# Fitting a nanobody to an acidic exonuclease surface

Burying a carboxylate costs it its water, so a binder must offer charge or hydrogen bonds in return. This site, on an exonuclease domain-containing protein from the Bacillus cereus group, sets acidic side chains beside hydrophobic ones. All structures and binding outcomes here are computed, not measured.

Target: MDRDQFVLLDTETIGLTLTDQIIEISVIDLNGNILLNSLVKPTINIPAEAASIHGITNAMVHDAPSWKAIYKELREVTVGKTLLIYNDEYDIGMIENTCIANKIEFKNLRILNPNVL

Starting nanobody: QVQLQESGGGLVQAGGSLRLSCAASGRTFFTSRMGWFRQAPGKEREFVAAIRLLRGITKYVDSVKGRFTISRDNSKNTVYLEMNSLKPEDTAVYYCGARDFGGSGFTSVSAYAYWGQGTQVTVSS

This is the structural model for those sequences.
Amino acid sequence: MDRDQFVLLDTETIGLTLTDQIIEISVIDLNGNILLNSLVKPTINIPAEAASIHGITNAMVHDAPSWKAIYKELREVTVGKTLLIYNDEYDIGMIENTCIANKIEFKNLRILNPNVL
Amino acid sequence: QVQLQESGGGLVQAGGSLRLSCAASGRTFFTSRMGWFRQAPGKEREFVAAIRLLRGITKYVDSVKGRFTISRDNSKNTVYLEMNSLKPEDTAVYYCGARDFGGSGFTSVSAYAYWGQGTQVTVSS
Repeated sequence: MDRDQFVLLDTETIGLTLTDQIIEISVIDLNGNILLNSLVKPTINIPAEAASIHGITNAMVHDAPSWKAIYKELREVTVGKTLLIYNDEYDIGMIENTCIANKIEFKNLRILNPNVL
Repeated sequence: QVQLQESGGGLVQAGGSLRLSCAASGRTFFTSRMGWFRQAPGKEREFVAAIRLLRGITKYVDSVKGRFTISRDNSKNTVYLEMNSLKPEDTAVYYCGARDFGGSGFTSVSAYAYWGQGTQVTVSS
């Protein structure tokens, strides 16, 4: 497999429920180059209790890009590439939830879970 | 595979300071978050401080805010914990934890897949 066809994804969400949204997303390649690294402004307030867990506050995301802008960038940096995701059900679910919350059609991403190889 | 080595622990009088280091080796550029946890005798391992390596966002347990500072030197693959105004209650084995891309969690023990052997911090009254 060509290492150049793979990327890694990391996210943070408001909470862990099905209605929670991504508030931080990062994408790197297998050489460590940063392809995407952004906060995301959610469509709802971040509860203080959630912020006490992950450290991301409403003040921090106040001027962050919307998910619409970030999802477009996510699609662009993943074109022709496969996302390596160890906890794929969780991470893909959060992308889908965030698309739903922002009224954006979720489009399938090419994914490989390294644990099933 | 990431290996973690803590250093900098020791015995210090109350009010004193220590600087802990956690050097990471192996496939470290997959690491997205690192943290410090501590375990006092008879207690569960508890969160102290954590840092998101790409953006530098930090979080601290309330009992150490203003006294402890977590920082990183990505060129050395090393995370530090500067501990000031130490109290006897800070006595514990301090562990460094690391988590790769693709997981969730920041301040919980279960969020971290790799652990060092720990370094003892003892604060005398």

Numbering is sequential along each chain. Mutations are always in the binder, and each mutant is built on and compared with the incumbent, the best design so far.

## The loops around the acidic patch

R55 lies against target E24, N37 and L39, and I57 against target I56 and M60. Is R55K/I57F a neutral change? No, it is predicted to be very detrimental. The model cannot place this mutant reliably, leaving the cause unclear.

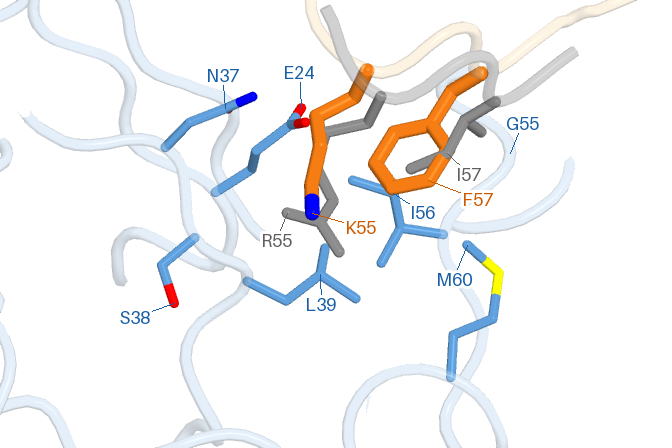
R55K/I57F near target E24, N37, L39 and M60, with old side chains gray, new ones orange and target residues blue. In every panel, a dashed line is a polar contact in that particular model; the description keeps to bonds found in a majority of the models.

F30 touches target L8 and L30, R99 pairs with target D10, and F106 rests on target H54. Would F30Y/R99H/F106Y hurt the binder's grip? Yes, it should weaken binding. With no dependable structure, blame cannot be assigned.

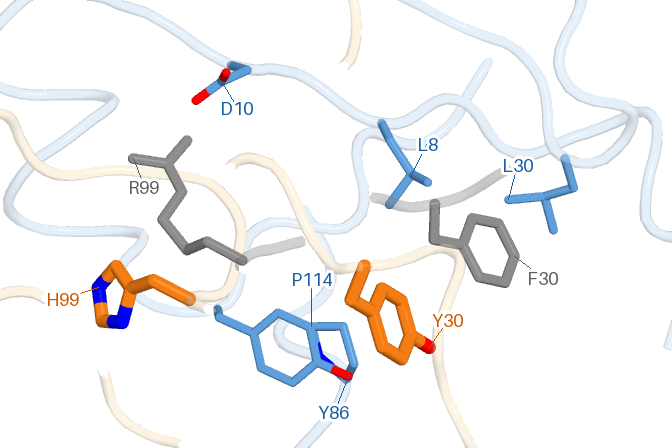
F30Y/R99H near target L8, D10 and L30.

R55 also hydrogen-bonds to the target's N37 backbone, and G102's backbone bonds to target L9 and D10. Is R55T/G102M a worse binder than the incumbent? Yes, far worse in the prediction, with no settled pose. Methionine may not fit where glycine approaches the strand so closely.

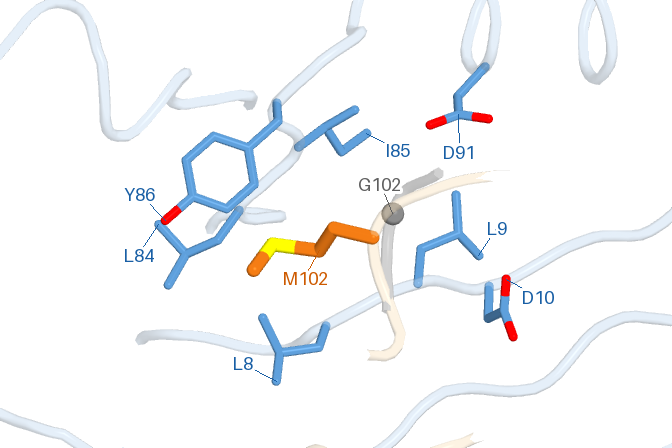
G102M near target L8, L9 and D10.

F29 covers target L30, N31 and G32, while S32 hydrogen-bonds to target D10. So if I introduce F29M/S32H, does binding go down? Yes, predicted binding drops. M29 loses target L30 and H32 only grazes target D10. The salt bridges from R33 to target E12 and R99 to target D10 also vanish, suggesting a disturbed charge network.

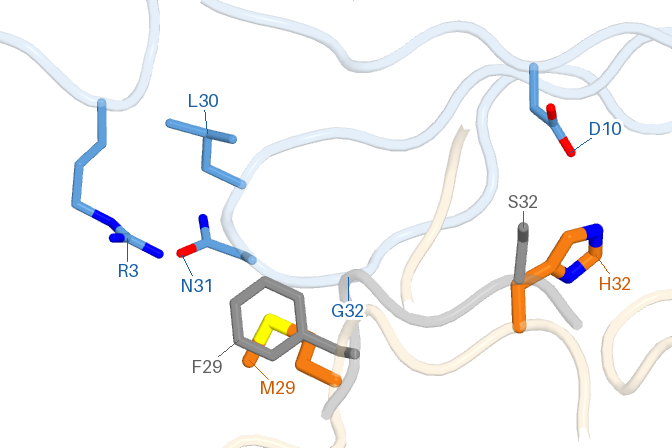
F29M/S32H near target D10, L30, N31 and G32.

R52 forms salt bridges with target E12 and E24, while R55 lies along target N37 and L39. Is R52G/R55F neutral? No, it is computed to be severely detrimental. The pose is uncertain, but glycine would leave those acids without their arginine partner.

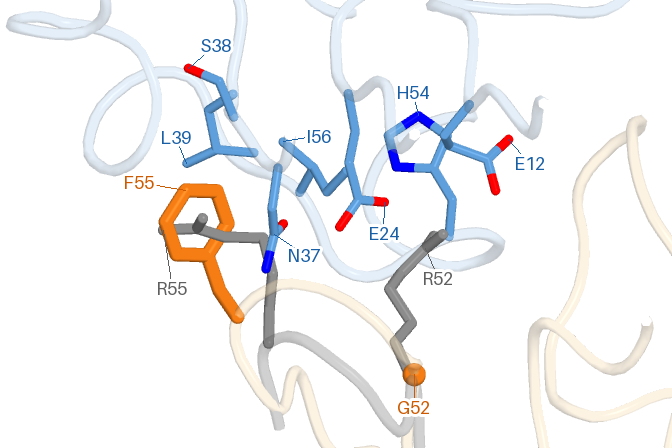
R52G/R55F near target E12, E24, N37 and L39.

## CDR2 and CDR3 side chains

R55 sits against target E24, N37 and L39, while S108 has no lasting target contact. Would R55L/S108T loosen the grip? No, it is predicted to improve it, and this becomes the incumbent. L55 keeps that packing, L54's backbone now bonds to target N37, and F30 reaches target I28. T108 stays unengaged. Position 55 may suit compact hydrophobic packing, since its arginine formed no salt bridge.

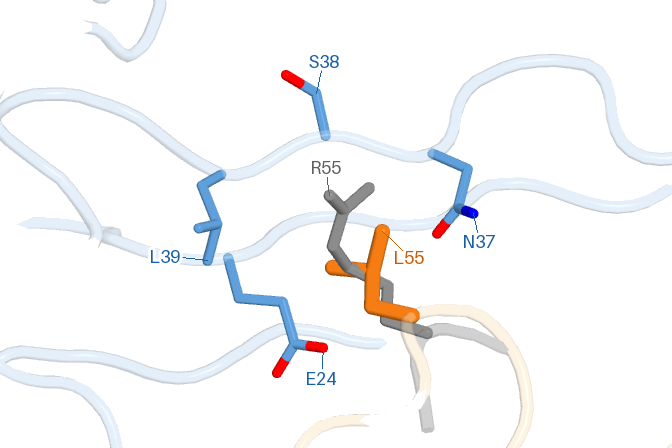
R55L near target E24, N37 and L39.

R52 pairs with target E12 and E24 and bonds to the target's H54 backbone, while R99 pairs with target D10. Does R52K/R99K bind worse than the incumbent? Yes, modelled binding is weaker. K52 keeps the salt bridges but loses the packing and backbone bond, and K99 disengages. Charge alone may not replace arginine's broad, flat hydrogen-bonding group.

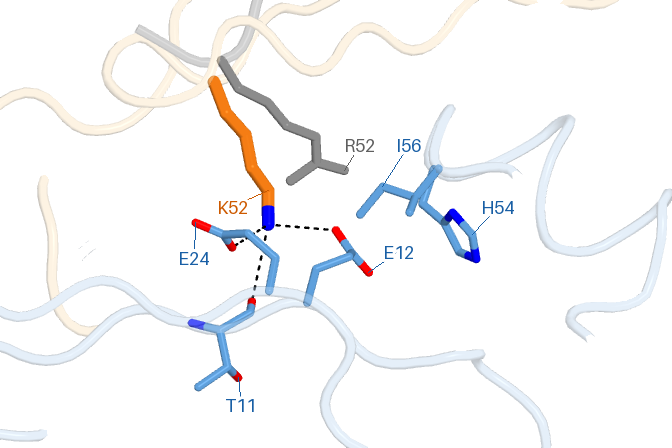
R52K near target E12, E24 and H54.

T31 has no steady contact, R99 pairs with target D10, and F106 touches target H54. If I introduce T31I/R99K/F106L, does binding fall? No, it is expected to rise, and the mutant takes over as incumbent. Neither I31 nor K99 engages, but L106 keeps target H54 and adds a backbone bond to target I53. S104 and G105 now bond to target E12, and T107 to target S52, so CDR3 probably seats better. R99K's presence here points to R52K as the previous mutant's problem.

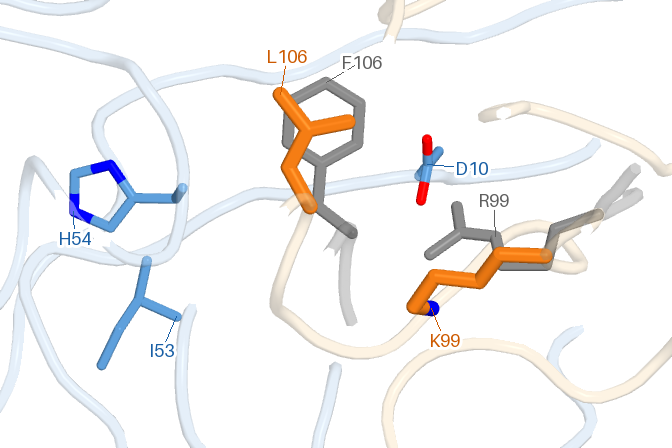
R99K/F106L near target D10, I53 and H54.

## The hydrogen-bond network

S32 bonds to target D10, and S104 and G105's backbone to target E12. Is S32Y/S104K/G105L neutral for binding? No, the predicted loss is large, and no trustworthy complex emerges. Bulky replacements may crowd the acids, even with lysine's favorable charge.

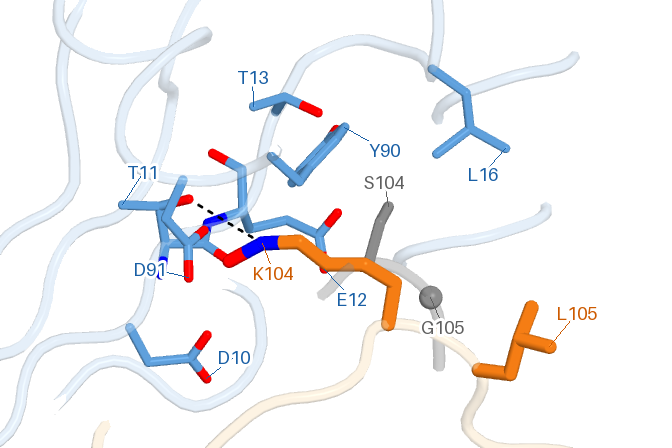
S104K/G105L near target D10, T11 and E12.

R33 pairs with target D10 and E12, R52 with target E12 and E24, and L54's backbone bonds to target N37. Would R33H/R52I/L54F hurt the grip? Yes, it should weaken it greatly. The placement is unreliable, though stripping positive charge from an acidic site is a plausible cause.

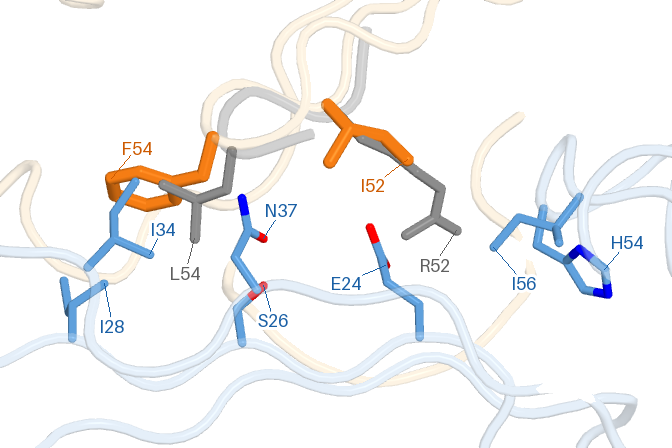
R52I/L54F laid onto the incumbent's pose, near target E24, I34, N37 and H54.

Besides its salt bridges, R33 bonds to the target's T11 backbone; the backbones of L54 and G102 bond to target N37 and D10, respectively. Is R33I/L54I/G102M worse than the incumbent? Yes, it is predicted to bind much worse and cannot be positioned with confidence. Lost charge or crowding at 102 could each explain this.

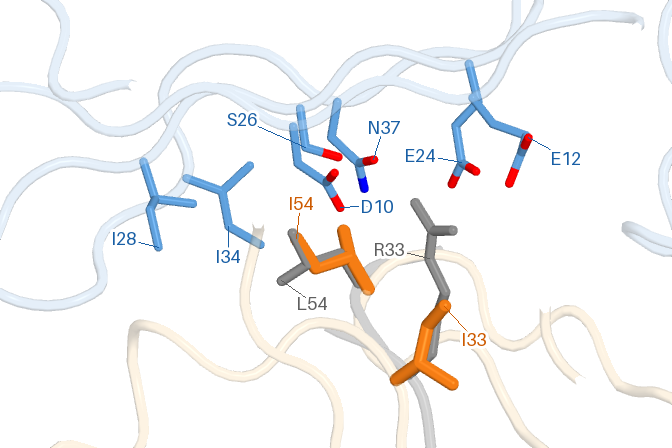
R33I/L54I near target D10, E12 and N37.

## The helical edge, the CDR1 rim and the acids between

K59 touches target G55, and A111 makes no steady contact. So does K59Y/A111I lower binding? No, computed binding goes up, making this the incumbent. Y59 spreads over target A51, S52 and G55, while I111 stays unengaged. L55 gains target S38, and F101 target S26. The ring's wider coverage may help, though its effect is not isolated.

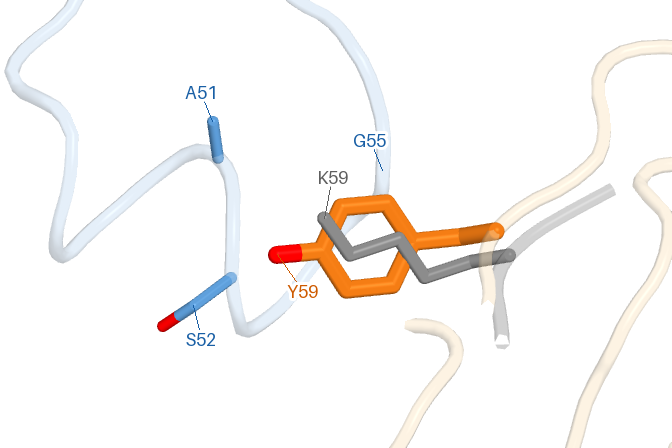
K59Y near target A51, S52 and G55.

F29 covers target I28, L30 and G32, R33 pairs with target D10, and T107 bonds to the backbone of target S52 and I53. Is F29L/R33V/T107I neutral? No, it is predicted to be highly detrimental. L29 makes only glancing contact, V33 disengages, and I107 retains target I53 but not S52. S32 also releases target D10, so abandoning that acid is a likely cost.

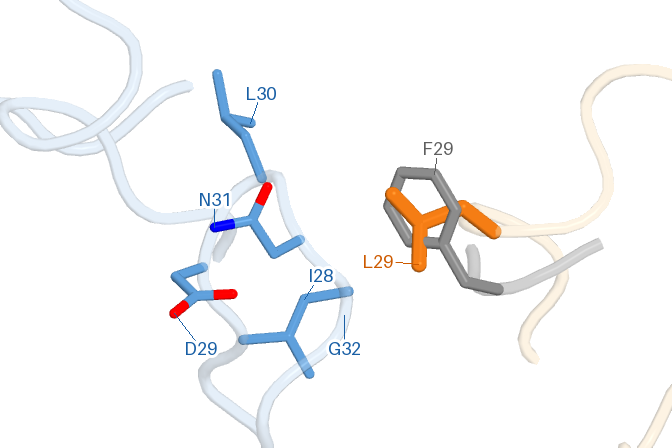
F29L near target I28, L30 and G32.

R52 bridges target E12 and E24, and Y59 covers target A51, S52 and G55. Would R52S/Y59H weaken the grip? Yes, sharply, by prediction. The binder's new serine hardly reaches target E24, while H59 still touches target S52 and G55. The missing arginine seems the likelier cause.

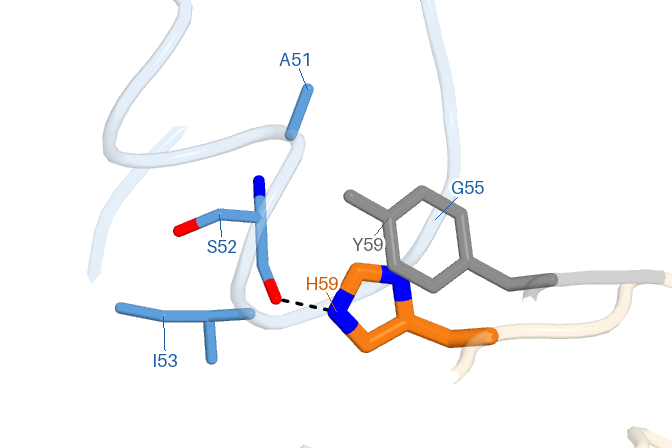
Y59H near target A51, S52 and G55.

F29 rests on target I28, L30 and G32, and S32 bonds to target D10. Is F29T/S32E a poorer binder? No, it is expected to bind about the same, and the incumbent stays. T29 makes little contact, E32 sits near the like-charged target E24, and R52 releases that acid. F30's new packing on target L8, I28 and L30 may compensate, but the contacts do not fully explain the tie.

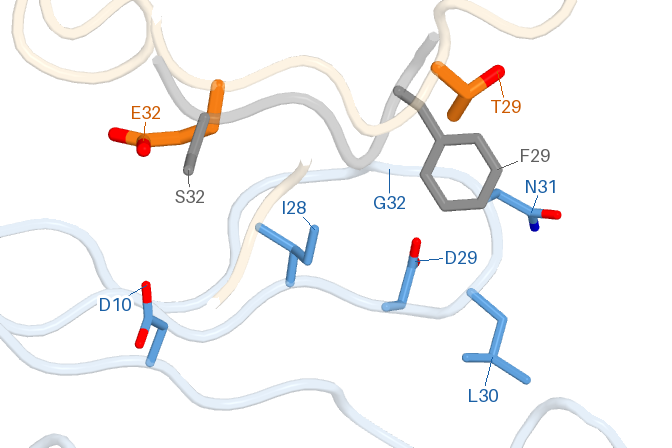
F29T/S32E near target D10, I28, L30 and G32.

R52 holds target E12 and E24, while G103 skims target D10 and T11. If I introduce R52W/G103K, does binding go down? Yes, predicted binding drops steeply. W52 keeps only target I56, and K103 merely brushes target D10. Apparently neither bulk nor a charge placed elsewhere replaces the arginine.

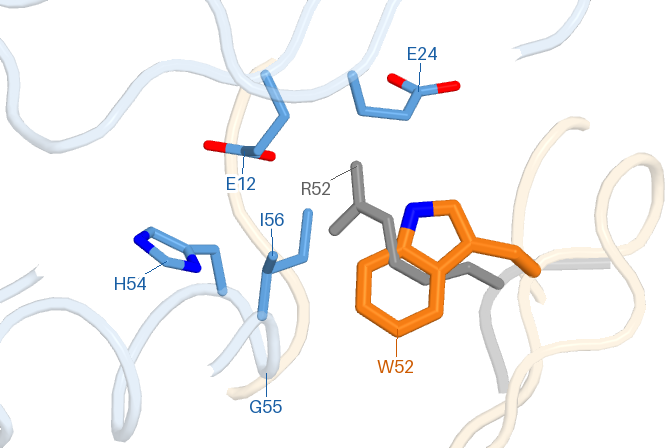
R52W near target E12, E24 and I56.

F30 now only grazes target L8 and I28, and Y59 covers target A51, S52 and G55. Is F30I/Y59K neutral? Yes, roughly neutral in the model, so the incumbent remains. I30 just brushes target L8, and K59 keeps target S52 and G55. This tempers the case for tyrosine as the source of the earlier gain.

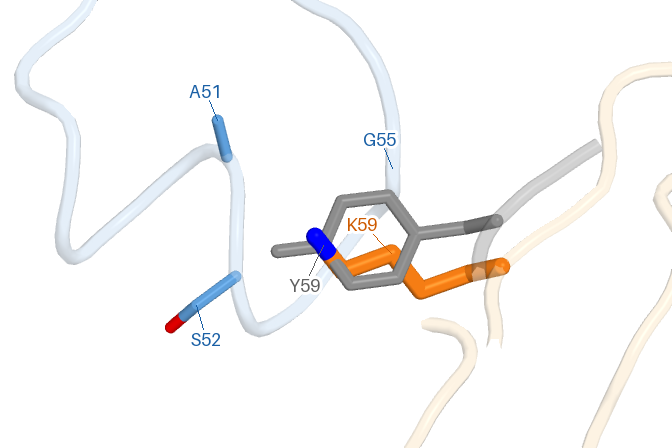
Y59K near target A51, S52 and G55.

## The whole interface

The best design carries T31I/R55L/K59Y/R99K/F106L/S108T/A111I. It is predicted to bind far better than the start, with a confidently modelled interface.

Final nanobody: QVQLQESGGGLVQAGGSLRLSCAASGRTFFISRMGWFRQAPGKEREFVAAIRLLLGITYYVDSVKGRFTISRDNSKNTVYLEMNSLKPEDTAVYYCGAKDFGGSGLTTVSIYAYWGQGTQVTVSS

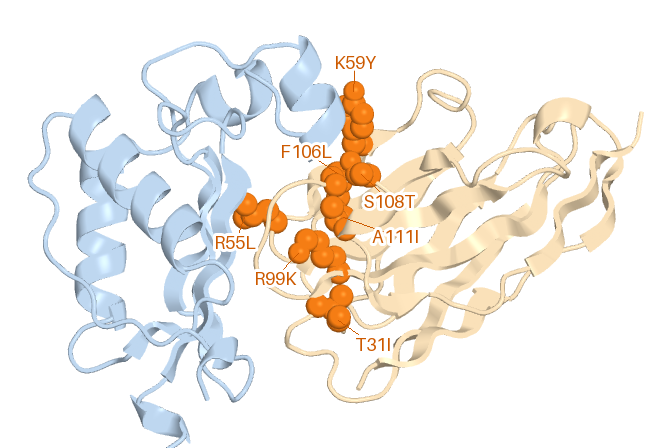
The final complex, with target pale blue, binder pale orange and side chains that differ from the start as orange spheres.

The predictions favor arginine at binder positions 33 and 52, facing target D10, E12 and E24. Every mutant replacing either fares worse, though always alongside other mutations. They also favor small residues at 102–105, where CDR3 hydrogen-bonds to the acids, and a bonding partner such as T107 for the target's S52–I53 backbone.

Around this polar center, the models favor hydrophobic packing: L55 on target N37–L39, L106 on target H54, and the never-mutated F101 on target L8, S26 and I28. Positions 29, 30, 32 and 59 tolerate some substitutions, and the salt bridge from 99 appears dispensable. The changes to avoid, on these predictions, are removing R33 or R52, even for lysine at 52, and adding bulk to CDR3's glycine-rich stretch.